# Shaping an antibody against an acetyltransferase

Our target is an acetyltransferase from *Stenomitos frigidus*.

Here is its sequence: MLLQDKRTGSLIEVVEIVDLINPAKDKISGRVQSGEEEQDKEPIAKATLVFPSGESLPRCWIDADYRETKTSGK

And here is our starting antibody Fv, its heavy and light chains each numbered sequentially: VH: EVQLVQSGAEVKKPGESLRISCKGSGYTFIYFPIEWVRQMPGKGLEWMGDIFPIISLINYSPSFQGHVTISADKSISTAYLQWSSLKASDTAMYYCARESSDIGFGYGYWGQGTLVTVSS VL: DIVMTQTPLSLPVTPGEPASISCKSSQSLFSKSMGKDALTWYLQKPGQSPQLLIYWASDRASGVPDRFSGSGSGTDFTLKISRVEAEDVGVYYCQNDKALPLTFGQGTKLEIK

A model of the two together, with the target as the first chain:
Amino acid sequence: MLLQDKRTGSLIEVVEIVDLINPAKDKISGRVQSGEEEQDKEPIAKATLVFPSGESLPRCWIDADYRETKTSGK
Amino acid sequence: EVQLVQSGAEVKKPGESLRISCKGSGYTFIYFPIEWVRQMPGKGLEWMGDIFPIISLINYSPSFQGHVTISADKSISTAYLQWSSLKASDTAMYYCARESSDIGFGYGYWGQGTLVTVSS
Amino acid sequence: DIVMTQTPLSLPVTPGEPASISCKSSQSLFSKSMGKDALTWYLQKPGQSPQLLIYWASDRASGVPDRFSGSGSGTDFTLKISRVEAEDVGVYYCQNDKALPLTFGQGTKLEIK
């Protein structure tokens, strides 16, 4: 899966999608795409990432308080 | 560009079944939840529930749980809202919505609405 | 459930004048992880689908004129229109976007008098 660093336009290969969709994780393990050479994994902040279209990541991937269910009656 | 296109208006009788649809295009459908919102004639907006296709999660408002079924077909990027037995009180406009593409959130993409009329 | 209470329910306004709509939630809408209040405002113009105006209590959606502003925190929120125009007619809704079930205010109908 490829995402984009919104600051540089660089493409990022996501190593573990489960970290990407988990709102409790603020970073993912990713590989910056650079030519044909395989890059090492590095931690990359989700806050810098968008889809290659430029669209923002879903709120449910980045907001750990999204859709709380315990607030009823309080 | 992100679009949500809903199925056409329906005129039904009490007790009949119905499934209405919301087709998403211009984005990867499974990444974003689809919300369903009811608006009874002359009334406000009511959240019915949603579906998270990537994790196969469906949430219902307590007011609608057991009365409607929310589902999706990922292969055609389509969410559904379904009744097994319609009531006259189901007469309403039904919207689907998806969160905005901006750096913030909120539901910026809405379908055009599906008017459901249930009368004898 | 978080109850959203809007006041007023009907708001007749002379064109060019300011308008203000209050929204109160029965519980805090503050998101610790985002550091912002998950309160959203919509406008539904006559015969149209709702359109997003404000998210995170104070952030304007793309294309929304700067005469619209949102403020408040915790449980008390306000939408202001600095100078009402004819195209602002419709029903305004606030929404709890913090916790399930998602809930809307009852709506405020803005009309030109």

Nothing here is measured; all structures and binding effects are computed predictions.

## 1. Heavy R98K / light L100I

We begin with heavy Arg98, which forms a salt bridge with target Glu55, and light Leu100, which rests against target Arg67 and Thr69. The predicted effect of changing both is negative, so the starting design remains our reference, the best so far. Lysine keeps the bridge, while isoleucine loses Thr69. Nearby hydrogen bonds also rearrange, and we cannot blame either change alone.

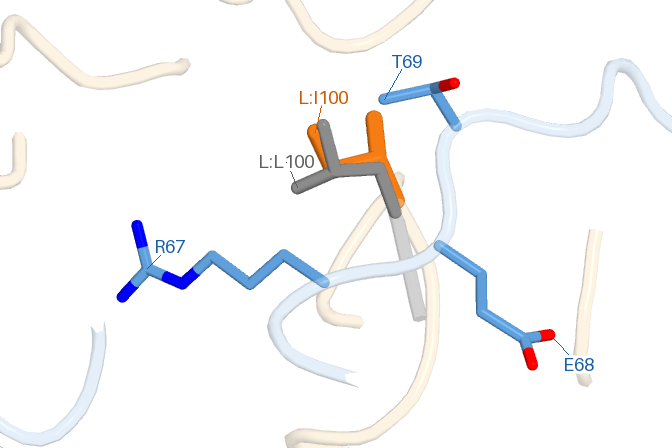
Light L100I, with the old side chain gray, the new one orange, and target Arg67, Glu68 and Thr69 blue. The close-ups each come from a single predicted structure, whose polar contacts are dashed; some don't hold up in repeat predictions, and the text doesn't count them.

## 2. Heavy S101I

Heavy Ser101 hydrogen-bonds to target Glu55 and, through its backbone, to target Ser56. Following S101I, we expect the target to be bound far worse than by the reference. No reliable binding arrangement emerges. Isoleucine has no hydroxyl and probably crowds this polar spot.

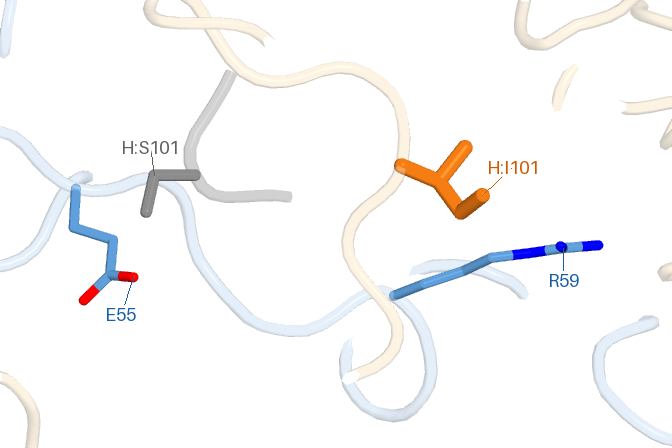
Heavy S101I laid onto the earlier pose, beside target Glu55 and Arg59.

## 3. Heavy F52E

Heavy Phe52 lies against target Cys60 and Tyr66. Note that F52E improves predicted affinity, so it joins the reference. Glutamate keeps only the Cys60 contact, and heavy Pro33 now touches that cysteine too. An acid may suit the neighborhood of target Arg67, although no salt bridge appears in this step.

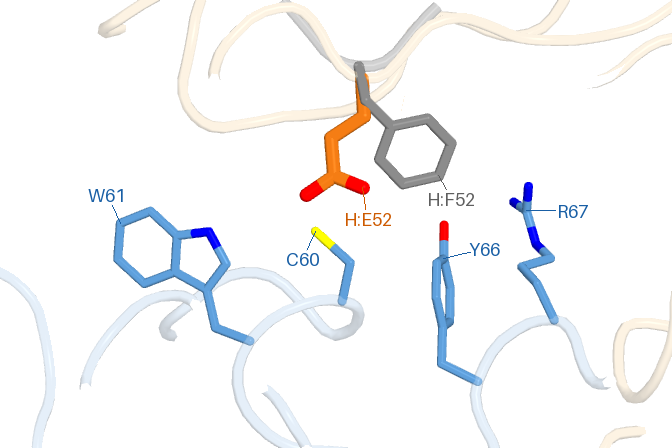
Heavy F52E with target Cys60, Trp61, Tyr66 and Arg67.

## 4. Light A99F

Light Ala99 touches target Glu68. With A99F, the antibody is predicted to bind much like the reference, so alanine stays. The ring meets the same glutamate and finds no new partner, which may be why it adds nothing.

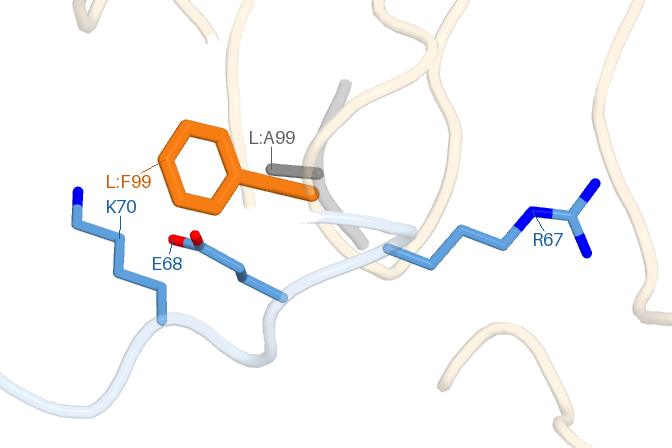
Light A99F with target Arg67, Glu68 and Lys70.

## 5. Heavy D50S

Heavy Asp50 forms a salt bridge with target Arg67. The outcome of D50S is a modelled complex about as stable as before, and we keep aspartate. Serine hydrogen-bonds to the same arginine, so a neutral polar contact seems sufficient here.

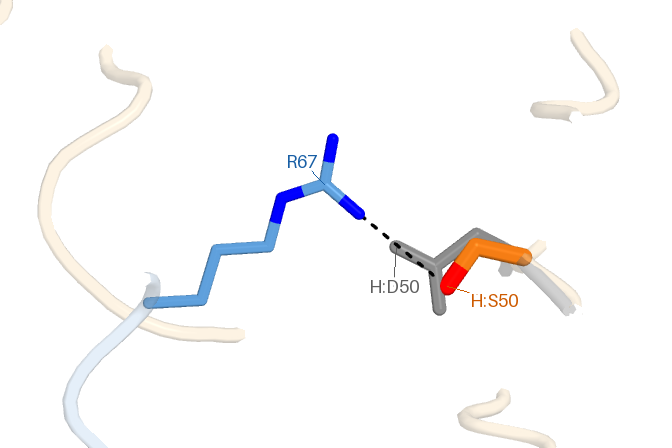
Heavy D50S with target Arg67.

## 6. Heavy Y31E / heavy I54A

Heavy Tyr31 nestles against target Met1, Phe51 and Trp61, while heavy Ile54 grazes target Ile21 and Trp61. The predicted effect of this pair on binding is strongly negative, and we discard it. The antibody cannot be placed with confidence. A charge on that hydrophobic patch is a plausible cause, but the alanine may contribute.

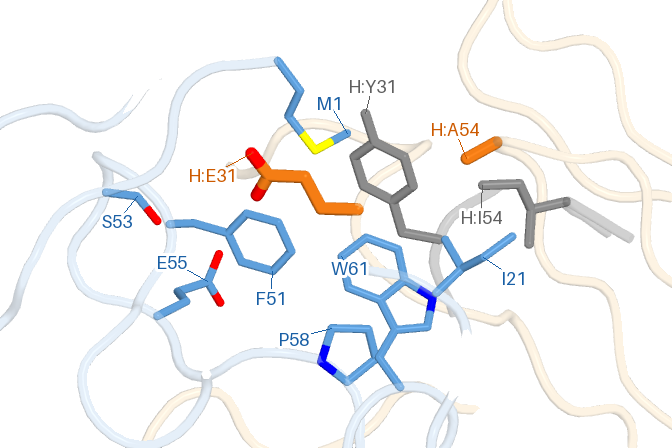
Heavy Y31E/I54A with target residues including Met1, Ile21, Phe51 and Trp61.

## 7. Heavy I54F / light S31Y

Heavy Ile54 has only that glancing contact, and light Ser31 just brushes target Asp63 and Asp65. Following these changes, we expect the target to be bound better than by the reference, and we carry both forward.

The phenylalanine settles against target Ile17 and Ile21. The tyrosine lies along both aspartates and hydrogen-bonds to target Arg59, Asp63 and the backbone of Asp65 and Tyr66. Some contacts elsewhere disappear, but both rings seem to fill unused space. We cannot divide the credit.

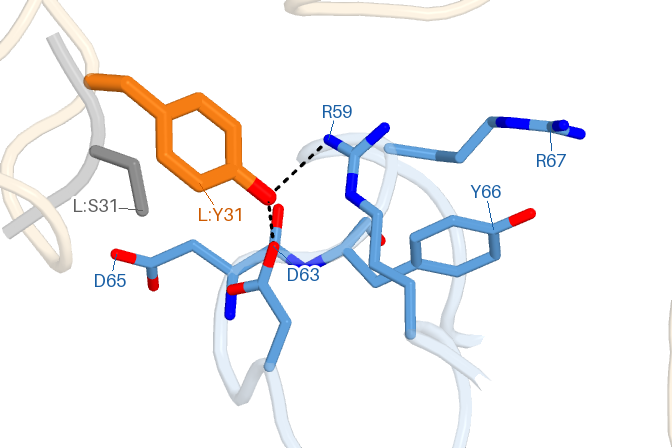
Light S31Y with target Arg59, Asp63, Asp65, Tyr66 and Arg67.

## 8. Heavy R98N

Now back to heavy Arg98 and its bridge to target Glu55. Note that R98N greatly weakens predicted affinity, so arginine stays. Short, neutral asparagine makes no lasting contact with the target. Heavy Thr28 picks up Glu55, but apparently cannot replace the charge pair.

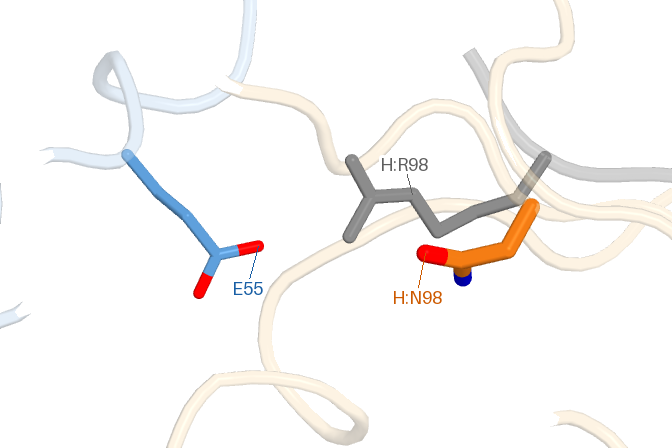
Heavy R98N with target Glu55.

## 9. Heavy E52F

Heavy Glu52 touches target Cys60, and this step restores the original phenylalanine. With E52F, the antibody is predicted to bind far more loosely, so we keep glutamate. There is no trustworthy structure to explain the size of the loss, but its direction agrees with step 3.

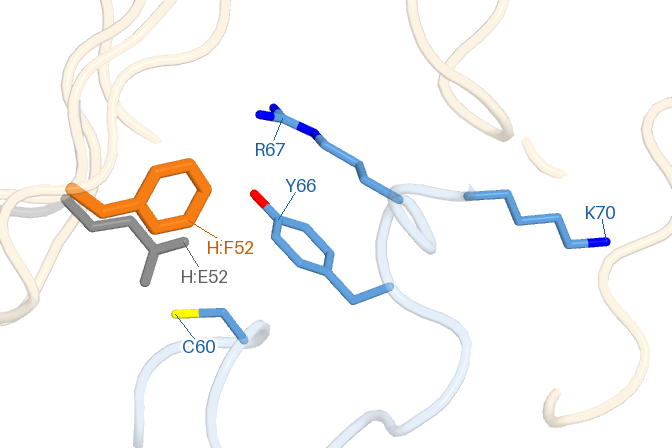
Heavy E52F with target Cys60, Tyr66, Arg67 and Lys70.

## 10. Light L100A

Light Leu100 currently leans on target Arg67. The outcome of L100A is a more stable modelled complex, our new reference. Alanine touches target Lys70 and makes a backbone-to-backbone hydrogen bond with target Thr69. Meanwhile, heavy Glu35 and Asp50 leave Arg67 for Lys70, with Glu35 forming a salt bridge. Trimming the side chain probably lets this stretch of the target settle differently.

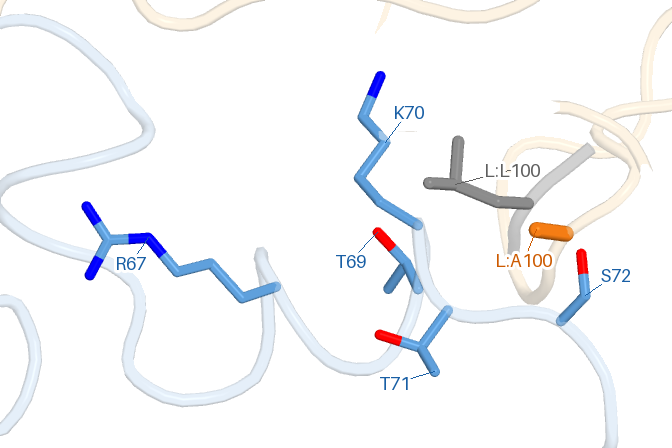
Light L100A with target Arg67, Thr69, Lys70, Thr71 and Ser72.

## 11. Light Y31L

Light Tyr31 hydrogen-bonds to target Arg59 and Asp63, and lies against Asp63, Asp65 and Thr69. The predicted effect of Y31L on binding is negative, so tyrosine stays. Leucine only skims those residues, presumably lacking both the reach and the hydroxyl for this polar surface.

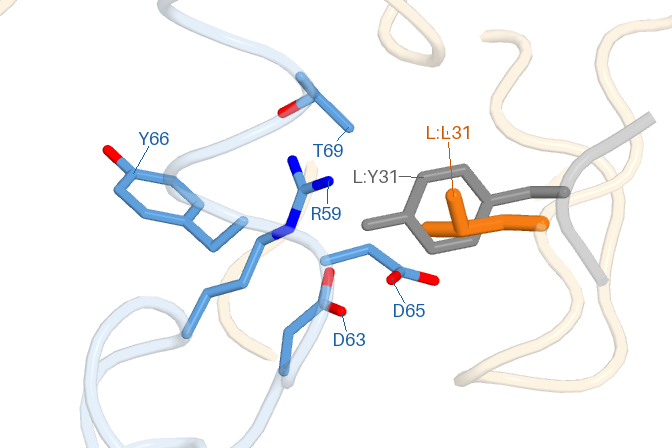
Light Y31L with target Arg59, Asp63, Asp65, Tyr66 and Thr69.

## 12. Heavy D50I

Heavy Asp50 now forms a salt bridge with target Lys70. Following D50I, we expect the target to be bound worse than by the reference, which we retain. Isoleucine touches target Thr71 instead, and the bridge from heavy Glu35 to Lys70 also breaks. Recall that serine was tolerated, albeit beside Arg67: this position seems to need polarity.

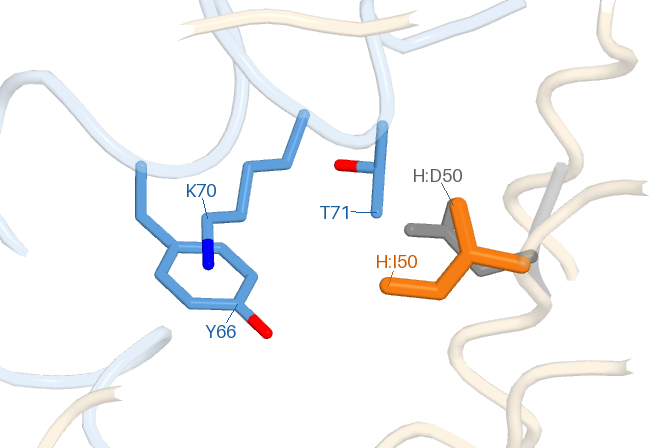
Heavy D50I with target Tyr66, Lys70 and Thr71.

## 13. Light Y31W

We return to light Tyr31 and its hydrogen bonds to target Arg59 and Asp63. Note that Y31W sharply weakens predicted affinity, and we drop it. Tryptophan presses against target Arg59, Asp65 and Thr69 but makes neither bond. Aromatic bulk alone appears insufficient.

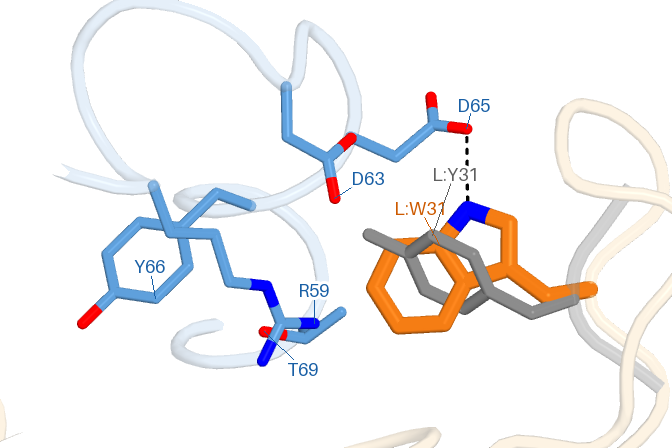
Light Y31W with target Arg59, Asp63, Asp65, Tyr66 and Thr69.

## 14. Light A100R

Light Ala100 touches target Lys70 and bonds to the backbone of Thr69. With A100R, the antibody is predicted to bind far more loosely, so alanine stays. The new arginine hydrogen-bonds to the backbone of target Arg67, but brings two positive charges together. The pose shifts, and heavy Glu35 and Asp50 return to Arg67. Bulk and repulsion probably undo the arrangement from step 10.

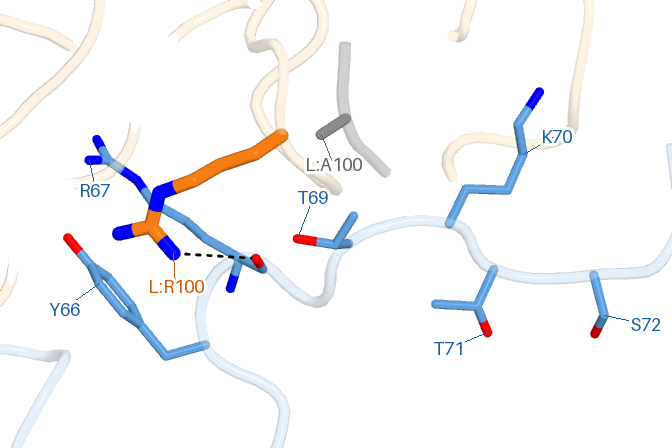
Light A100R with target residues including Arg67, Thr69 and Lys70.

## 15. Heavy I103G

Heavy Ile103, in CDR-H3, scarcely reaches target Ser56 and Ile62. The outcome of I103G is a more stable modelled complex, and we adopt it. Glycine's backbone hydrogen-bonds to Ser56, while heavy Glu99 gains contact with target Pro58, and heavy Phe105 with Ile62. Removing an underused side chain may let the loop fit more closely.

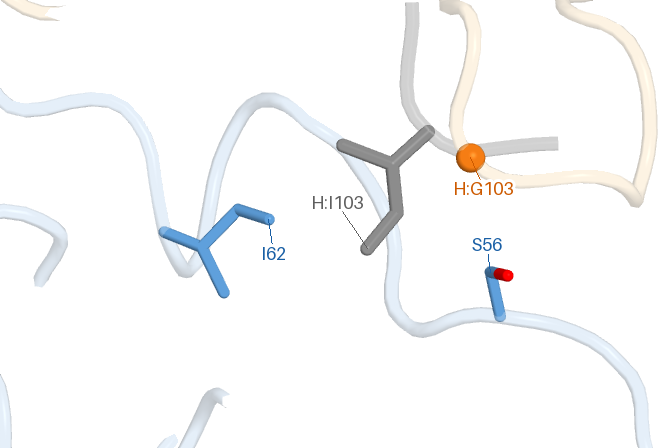
Heavy I103G with target Ser56 and Ile62.

## 16. Heavy E35F / heavy F54W

Heavy Glu35 forms a salt bridge with target Lys70, and heavy Phe54 covers target Ile17 and Ile21. The predicted effect of this pair on binding is about neutral, so the reference stands. The new phenylalanine loses the bridge and only grazes target Tyr66 and Lys70. Tryptophan keeps both isoleucines and adds target Trp61. A loss and a gain may cancel, but neither is tested alone.

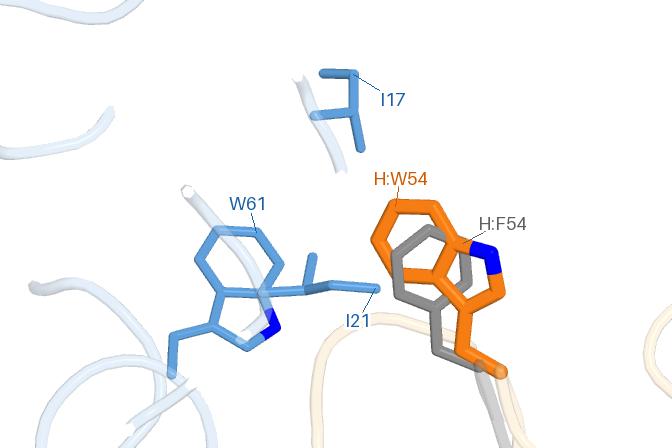
Heavy F54W with target Ile17, Ile21 and Trp61.

## What this target wants

Our best design carries heavy F52E/I54F/I103G and light S31Y/L100A. It is predicted to bind far better than the start, with a confidently modelled interface.

Here is its sequence: VH: EVQLVQSGAEVKKPGESLRISCKGSGYTFIYFPIEWVRQMPGKGLEWMGDIEPFISLINYSPSFQGHVTISADKSISTAYLQWSSLKASDTAMYYCARESSDGGFGYGYWGQGTLVTVSS VL: DIVMTQTPLSLPVTPGEPASISCKSSQSLFYKSMGKDALTWYLQKPGQSPQLLIYWASDRASGVPDRFSGSGSGTDFTLKISRVEAEDVGVYYCQNDKAAPLTFGQGTKLEIK

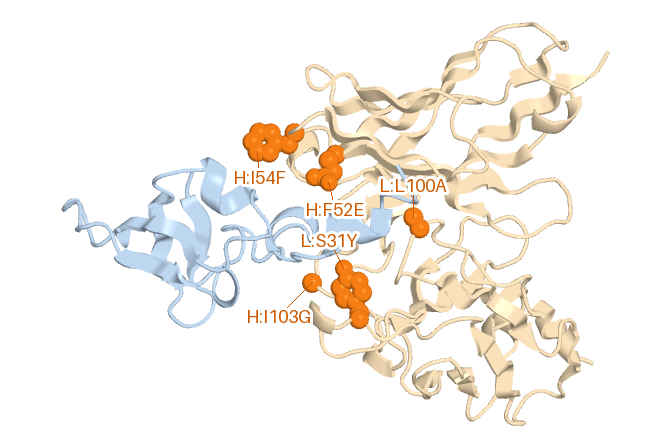
The whole final complex, with the target pale blue, the antibody pale orange, and side chains that differ from the start as orange spheres.

The predictions favor aromatic rings on the target's hydrophobic patches: heavy Tyr31 against Met1, Phe51 and Trp61, and heavy Phe54 against Ile17 and Ile21. At light 31 they favor tyrosine, which can hydrogen-bond to target Arg59 and Asp63.

They also favor complementary charge and polarity. Heavy Arg98 and Ser101 hold target Glu55, heavy Glu52 ends up bridging to target Arg67, and heavy Glu35 and Asp50 pair with target Lys70. At light 100 and heavy 103 they favor small residues, whose backbones do the bonding.

To preserve predicted binding, avoid hydrophobic side chains at heavy 50, 52 and 101, asparagine at heavy 98, leucine or tryptophan at light 31, and a bulky positive residue at light 100. And avoid stripping the hydrophobic side chains from heavy 31 and 54 together.